Interviewer: Our target is a Mor transcription activator domain-containing protein from Lewinellaceae, possibly just one domain of it. The site is mostly helical, mixing hydrophobic and charged side chains.

The target sequence is: MSDYRKHLVDQFENFLAEEYQQYCSRHETPESLQGIITYIVDRNLIPEMNIKKYTILKEFGPVYEGNNHHKTSAVEVLADRYNLSKRTIWGIIKYYSAQADK

The starting 81-residue minibinder is: GDDDDDDDDDDEDEEIIEAIAALMEEEFEELIKNDGDDEGIVEVLPKVIRFLEKSKPSLKVIRAFLRLFLRFLALFYMAKS

Predicted complex (target, then binder):
């Protein structure tokens, strides 16, 4: 890795990590794993759609069970919750099922 | 097994930090080799967090976690460009 790229990585890491520490100090909130996750999401360091897909996949089981094991009802709940179309939710769930079966 | 167990708190933190660094490095290298799909980045976090929650991490470890994630994230995106 070039010296320029190493410098860029070092600066990115230092500025953002120190920014989080200072934010927590000023607001008298502890630095925590959950606080770090919130910080990563708020800074858009991971694309929002990828976060939604992951979350939808993890929530599908419990929502499905809480809706009498009706996939259509679970899809409607998740579509409303995340402001996505039912078609998009179905696509996410079908893709995950196909990957798991492979 | 070692009976010389005085001053081991820093050693445990360093072992945990090395473990999460190795885990993150493996996950990000795999992502880079597999067409660099950034969808997998979101899955790195729960793997590392699940490990850390079992270890009841100190503040030092929590800070190292953020720094390591930011470093590997930057390296991943720069490898794609």
């Amino acid at each position: 890795m070039s010296d320029y790229r190493k410098h860029l990585v070092d600066q990115f890491e230092n500025f953002l990590a120190e920014e989080y520490q200072q934010y927590c100090s000023r607001h008298e909130t502890p630095e925590s794993l959950q606080g770090i996750i919130t910080y990563i999401v708020d800074r858009n360091l991971i694309p929002e759609m990828n976060i939604k897909k992951y979350t939808i996949l993890k929530e599908f089981g419990p929502v499905y069970e809480g809706n009498n094991h009706h996939k259509t009802s679970a899809v409607e709940v998740l579509a409303d919750r995340y402001n996505l179309s039912k078609r998009t939710i179905w696509g996410i769930i079908k893709y995950y099922s196909a990957q798991a079966d492979k | 097994g070692d009976d010389d167990d005085d001053d081991d708190d820093d050693d445990e933190d360093e072992e945990i930090i090395e473990a999460i660094a190795a885990l993150m490095e493996e996950e990000f290298e795999e992502l880079i080799k597999n067409d660099g799909d950034d969808e997998g980045i979101v899955e790195v976090l729960p793997k590392v967090i699940r490990f850390l929650e079992k270890s009841k991490p100190s503040l030092k470890v929590i800070r190292a976690f953020l720094r390591l994630f930011l470093r590997f994230l930057a390296l991943f995106y720069m490898a794609k460009s």

How do they meet?

Designer: Through the binder's second and third helices. Every structure and binding outcome here is a computer prediction, not a measurement. Each trial is compared with the best design so far, the reference.

Interviewer: Take E43D/I49V in the binder's helix 2, where E43 touches target Y54 and I49 touches target I37. Which way does binding move?

Designer: Neither way appreciably, by prediction. D43 nearly loses target Y54, while V49 still reaches I37, so shortening both seems tolerable.

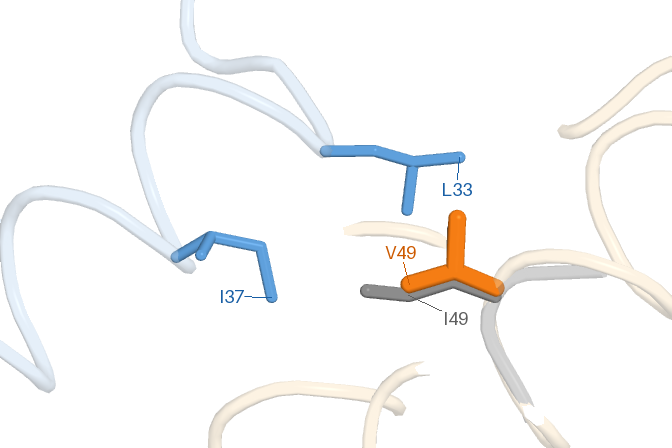
I49V beside target L33 and I37, with the old side chain gray, the new orange and target residues blue. Dashes in these pictures mark polar contacts in a single prediction; the discussion ignores those that don't recur across predictions.

Interviewer: Is E39V/M78L a downgrade? E39 meets target N50, and M78, in helix 3, meets target R5, L8 and V9.

Designer: No, a predicted lateral move, so it isn't kept. V39 reaches target K53, Y54 and Y96, while L78 loses V9. A gain and a loss may cancel.

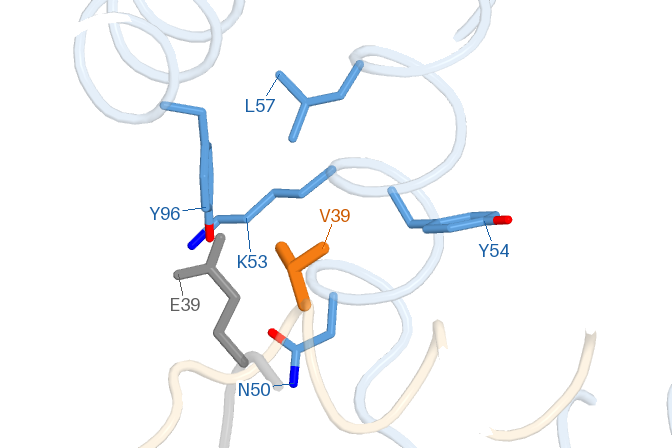
E39V with target N50, K53, Y54 and Y96.

Interviewer: Could P57A/A74K weaken the interaction? Loop residue P57 grazes target L33, and A74 sits against target V9 and F12.

Designer: Yes, it is expected to weaken greatly, and no reliable pose emerges. Lysine may not fit alanine's small hydrophobic spot, though losing the proline could also matter.

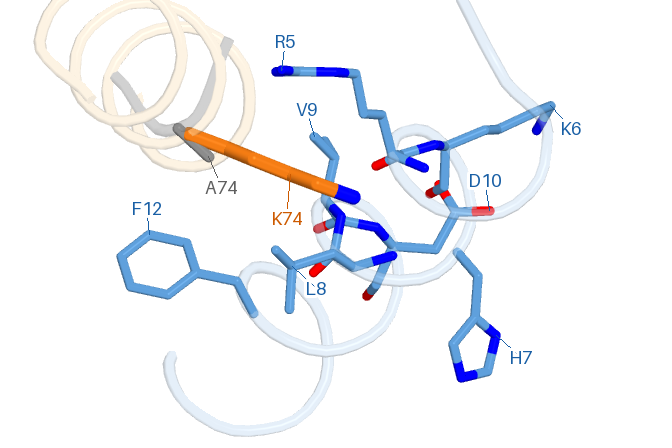
A74K laid onto the earlier design's pose, near target V9 and F12.

Interviewer: With L70A/M78L, would the binder hold more firmly? L70 contacts target F12, E13, L16 and A17; M78 contacts target R5, L8 and V9.

Designer: No, about as firmly, as modelled. A70 keeps target F12 and L16, and L78 keeps R5 and L8, which apparently suffices.

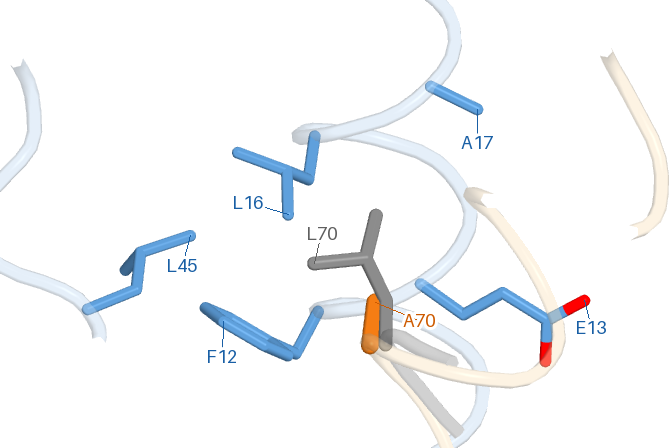
L70A with target F12, E13, L16 and A17.

Interviewer: How does R67D/F69L compare? R67 touches target A17, salt-bridges E13 and hydrogen-bonds N14; F69 rests on target I40 and I46.

Designer: It is predicted to underperform badly, with no dependable pose. Aspartate might repel target E13, and leucine might cover the isoleucines less well.

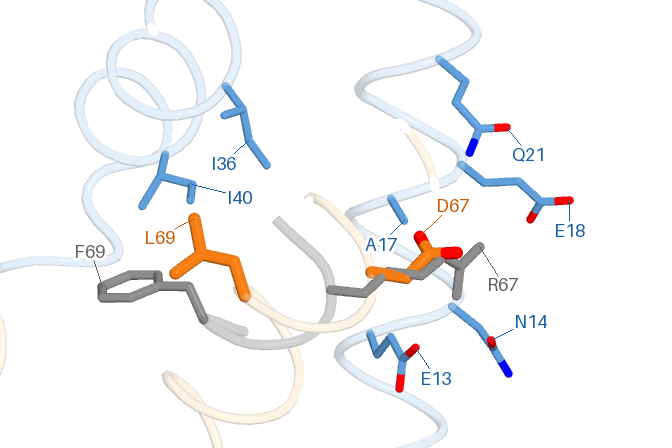
R67D/F69L near target E13, N14, I36 and I40.

Interviewer: Is D38G/P46A a stronger or weaker candidate? In helix 2, D38 hydrogen-bonds target N50 and P46 touches target Y54.

Designer: Stronger, the prediction says, and it becomes the reference. Binder G38 and D37 make backbone hydrogen bonds with target N50, and A46 keeps target Y54. Binder Y77 gains a hydrogen bond to target L45's backbone, and P57 settles on target L33. Removing proline may relax the helix, but neither mutation is tested alone.

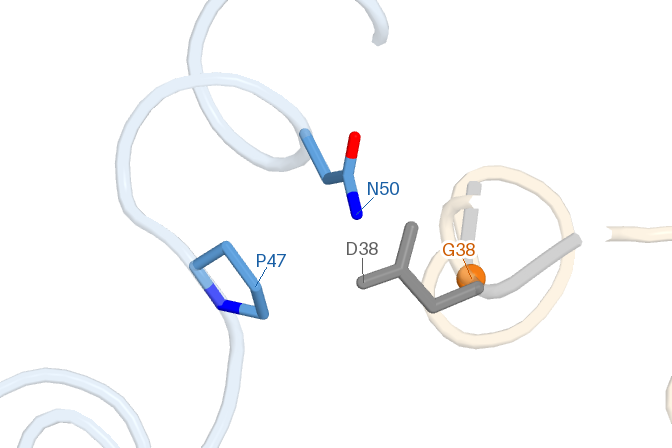
D38G beside target P47 and N50.

Interviewer: From there, which way does R71K/Y77F move binding? R71 touches target V9 and salt-bridges D10 and E13; Y77 has that bond to target L45.

Designer: Predicted binding deteriorates. K71 keeps target V9 but neither bridge, and phenylalanine lacks the bonding hydroxyl. The backbone bonds to target N50 also go, so lost polar contacts are a plausible cause.

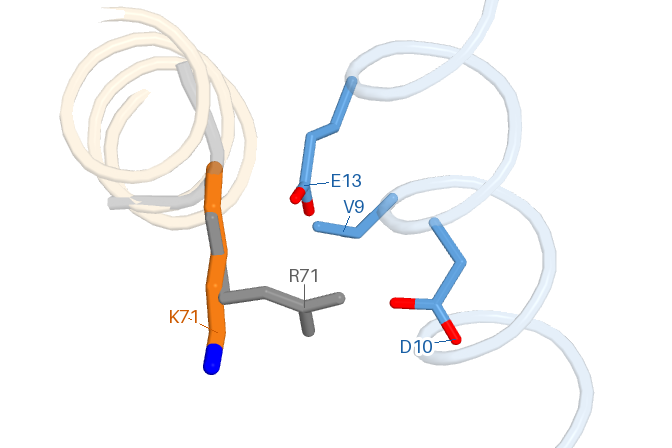
R71K with target V9, D10 and E13.

Interviewer: Should E53L/L59A count as a downgrade? E53 only brushes target L33, and L59 lies against target E31.

Designer: Yes, a computed downgrade. L53 gains a hold on target L33, but A59 has no lasting contact and binder R63 loses target Q21. The losses seem to outweigh the added packing.

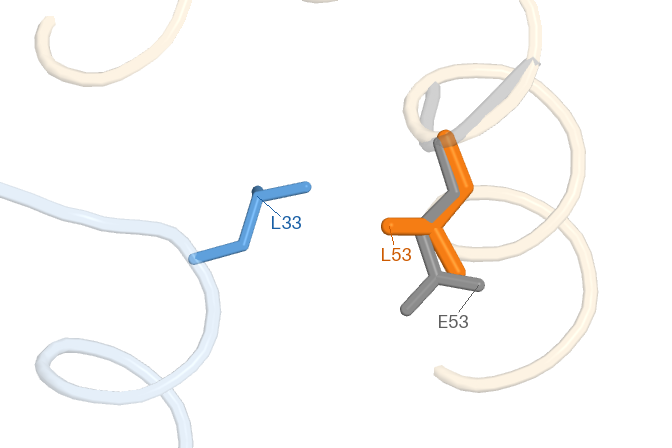
E53L beside target L33.

Interviewer: Might V42W/R50K weaken things? V42 nestles among target N50, I51 and Y54, while R50 skims that same tyrosine.

Designer: Yes, sharply, by prediction. W42 meets target V41, I46 and N50, leaving I51 and Y54, and K50 makes no stable contact. Tryptophan is probably too bulky for valine's niche.

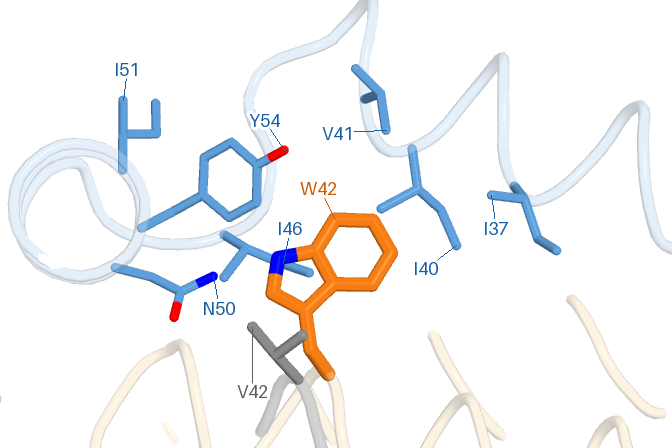
V42W among target V41, I46, N50, I51 and Y54.

Interviewer: Would L66V/L70M grip more firmly? In helix 3, L66 touches target A17, Y20 and I36, and L70 touches target F12, L16 and A17.

Designer: No, far less firmly, as modelled. V66 loses target A17, and M70 trades target F12 and A17 for Y39 and L45. Side-chain shape seems to matter here beyond being hydrophobic.

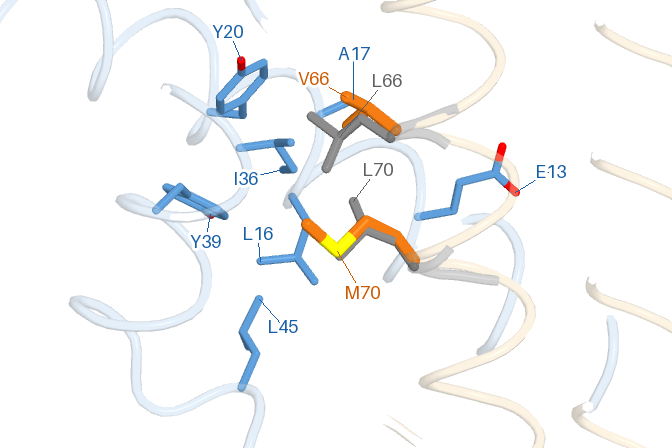
L66V/L70M with target L16, A17, Y20, I36, Y39 and L45.

Interviewer: How does D37S/Y77F fare? Loop residue D37 has a backbone bond with target N50, and Y77 bonds to target L45.

Designer: It is expected to underperform the reference. S37 loses steady contact, and F77 merely grazes target L45 and P47. Both Y77F variants fall back, suggesting the hydroxyl helps, though neither isolates it.

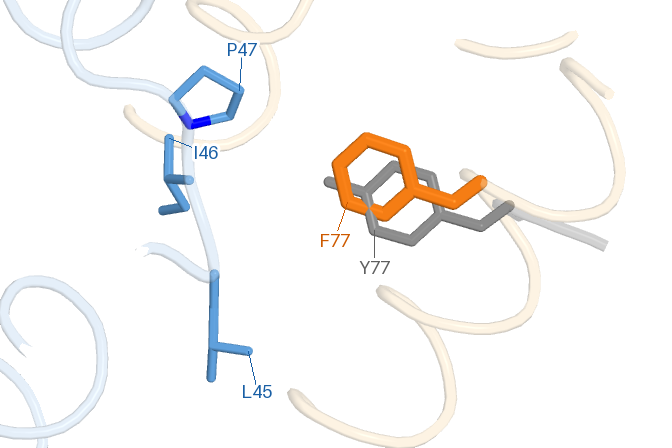
Y77F beside target L45, I46 and P47.

Interviewer: What direction does R63M/A79N take? R63 touches target Q21 and salt-bridges E31; A79 hardly reaches target R5.

Designer: Downward, for predicted binding. M63 lies against target Y20, Q21 and E31, and N79 stays marginal. Uncharged methionine cannot keep the salt bridge, which may explain the drop.

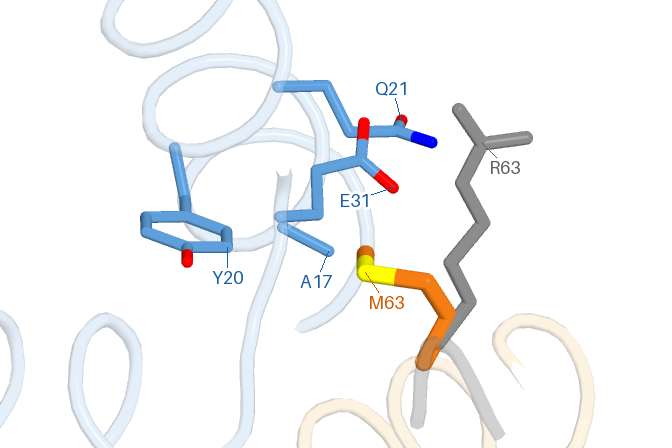
R63M with target Y20, Q21 and E31.

Interviewer: Is E43G/L73Y a step down? E43 lightly touches target Y54, and L73 rests on target L45.

Designer: Yes, a predicted step down. Y73 adds target F12 and a hydrogen bond to L45's backbone, yet helix 2 loses contacts with target I46 and N50. G43, still peripheral, may loosen that helix, or tyrosine may shift the binder.

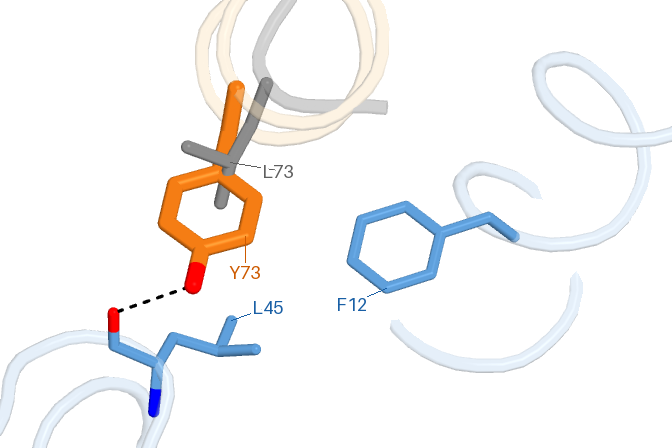
L73Y beside target F12 and L45.

Interviewer: Could E39I/R67V weaken binding? E39 now grazes target N50, K53 and Y95; R67 engages target E13, N14 and A17.

Designer: Yes, weakening is predicted. I39 gains packing against target K53 and Y54, but V67 only touches target E13. Losing arginine's salt bridge and hydrogen bond probably costs more than isoleucine adds.

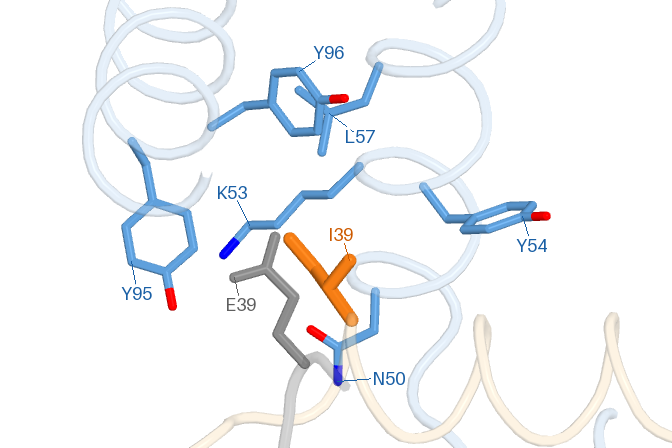
E39I with target N50, K53, Y54 and Y95.

Interviewer: Would L70Y/Y77L hold tighter? L70 sits on target F12, L16 and A17, and Y77 bonds to target L45.

Designer: No, it is computed to hold much more loosely, without a trustworthy pose. Tyrosine may crowd position 70, and leucine's side chain cannot hydrogen-bond at 77.

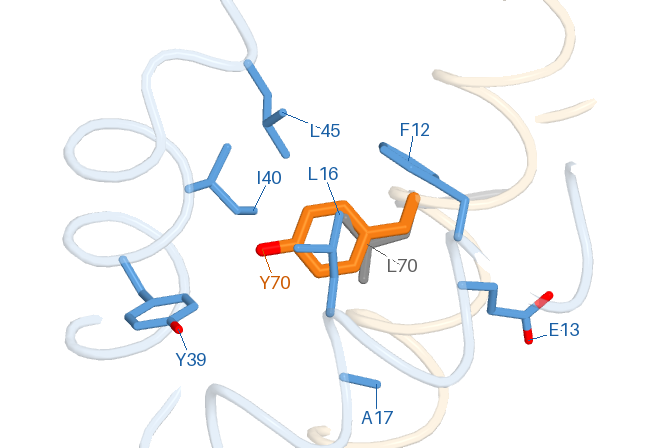
L70Y near target F12, L16 and A17.

Interviewer: Assess R63L/R67Y. These arginines pair with target E31 and E13, respectively.

Designer: It is predicted to fall far below the reference. L63 still touches target Q21 and E31, while Y67 meets target N14 and A17 and hydrogen-bonds Q21. That apparently cannot replace the salt bridges.

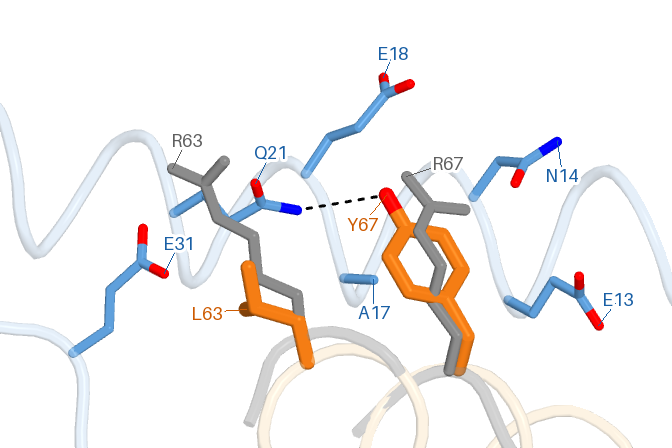
R63L/R67Y with target E13, N14, A17, Q21 and E31.

Interviewer: Is R63Y/L75Y stronger or weaker? R63 engages target Q21 and E31, and L75 touches target M1 and V9.

Designer: Much weaker, as modelled. Y63 touches target Y20 and hydrogen-bonds E31, while Y75 loses target M1. A neutral partner seems a poor substitute for arginine, though either mutation could contribute.

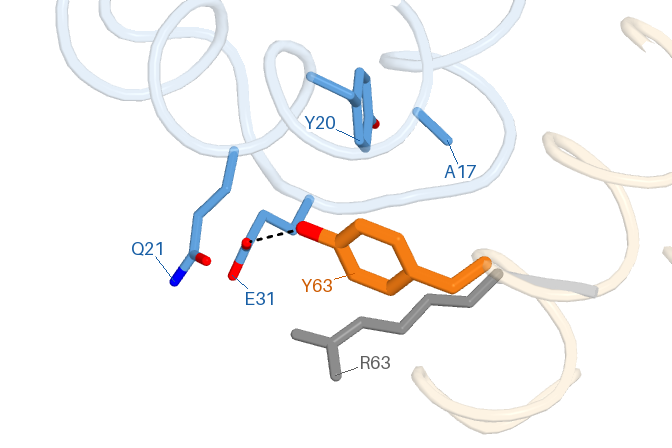
R63Y with target Y20, Q21 and E31.

Interviewer: Which way does F28L/E39V move binding? F28, in helix 1, has no stable target contact; E39 brushes target N50, K53 and Y95.

Designer: Predicted binding improves, making this the reference. V39 lies against target K53, Y54 and Y96, and binder D37 switches its hydrogen bonding from target N50 to Y96. L28 stays off the interface. The new packing may help, but E39V gave no gain alongside M78L, so the accompanying mutations may matter.

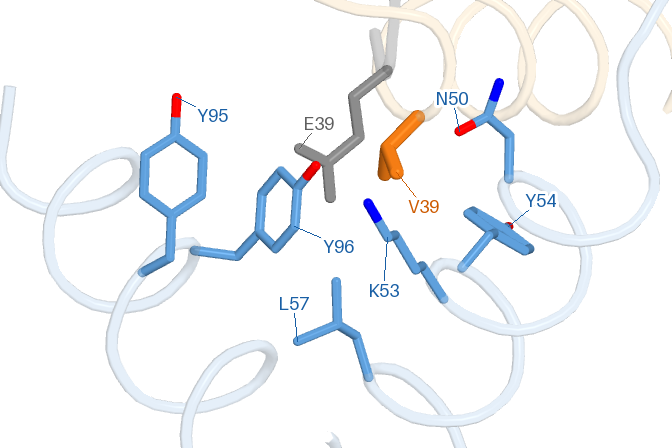
E39V with target K53, Y54, Y95 and Y96.

Interviewer: Which design is best overall?

Designer: The one carrying F28L/D38G/E39V/P46A, predicted to bind better than the start, with a confidently modelled interface.

Its sequence is: GDDDDDDDDDDEDEEIIEAIAALMEEELEELIKNDGDGVGIVEVLAKVIRFLEKSKPSLKVIRAFLRLFLRFLALFYMAKS

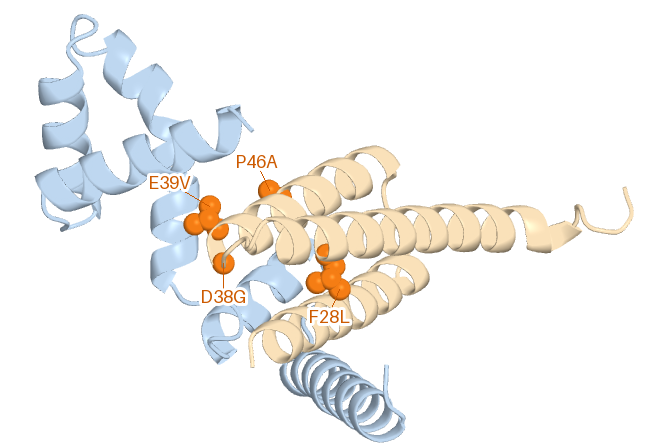
The final complex, target pale blue and binder pale orange, with side chains changed from the start as orange spheres.

Interviewer: What does this target want from a binder?

Designer: The mutations came in pairs, so individual preferences are inferences. On helix 3, the predictions favor arginines at 63, 67 and 71, facing target E31, E13 and D10. They favor close hydrophobic packing from binder L59, L66, F69, L73 and L75, leucine or alanine at 70, a small residue at 74, and tyrosine at 77 for target L45's backbone.

On helix 2, they favor glycine at 38 together with alanine at 46, and compact valines at 39 and 42 around target Y54. They argue against removing those arginines, putting lysine at 74, or forcing large aromatic rings into 42, 70 or 73.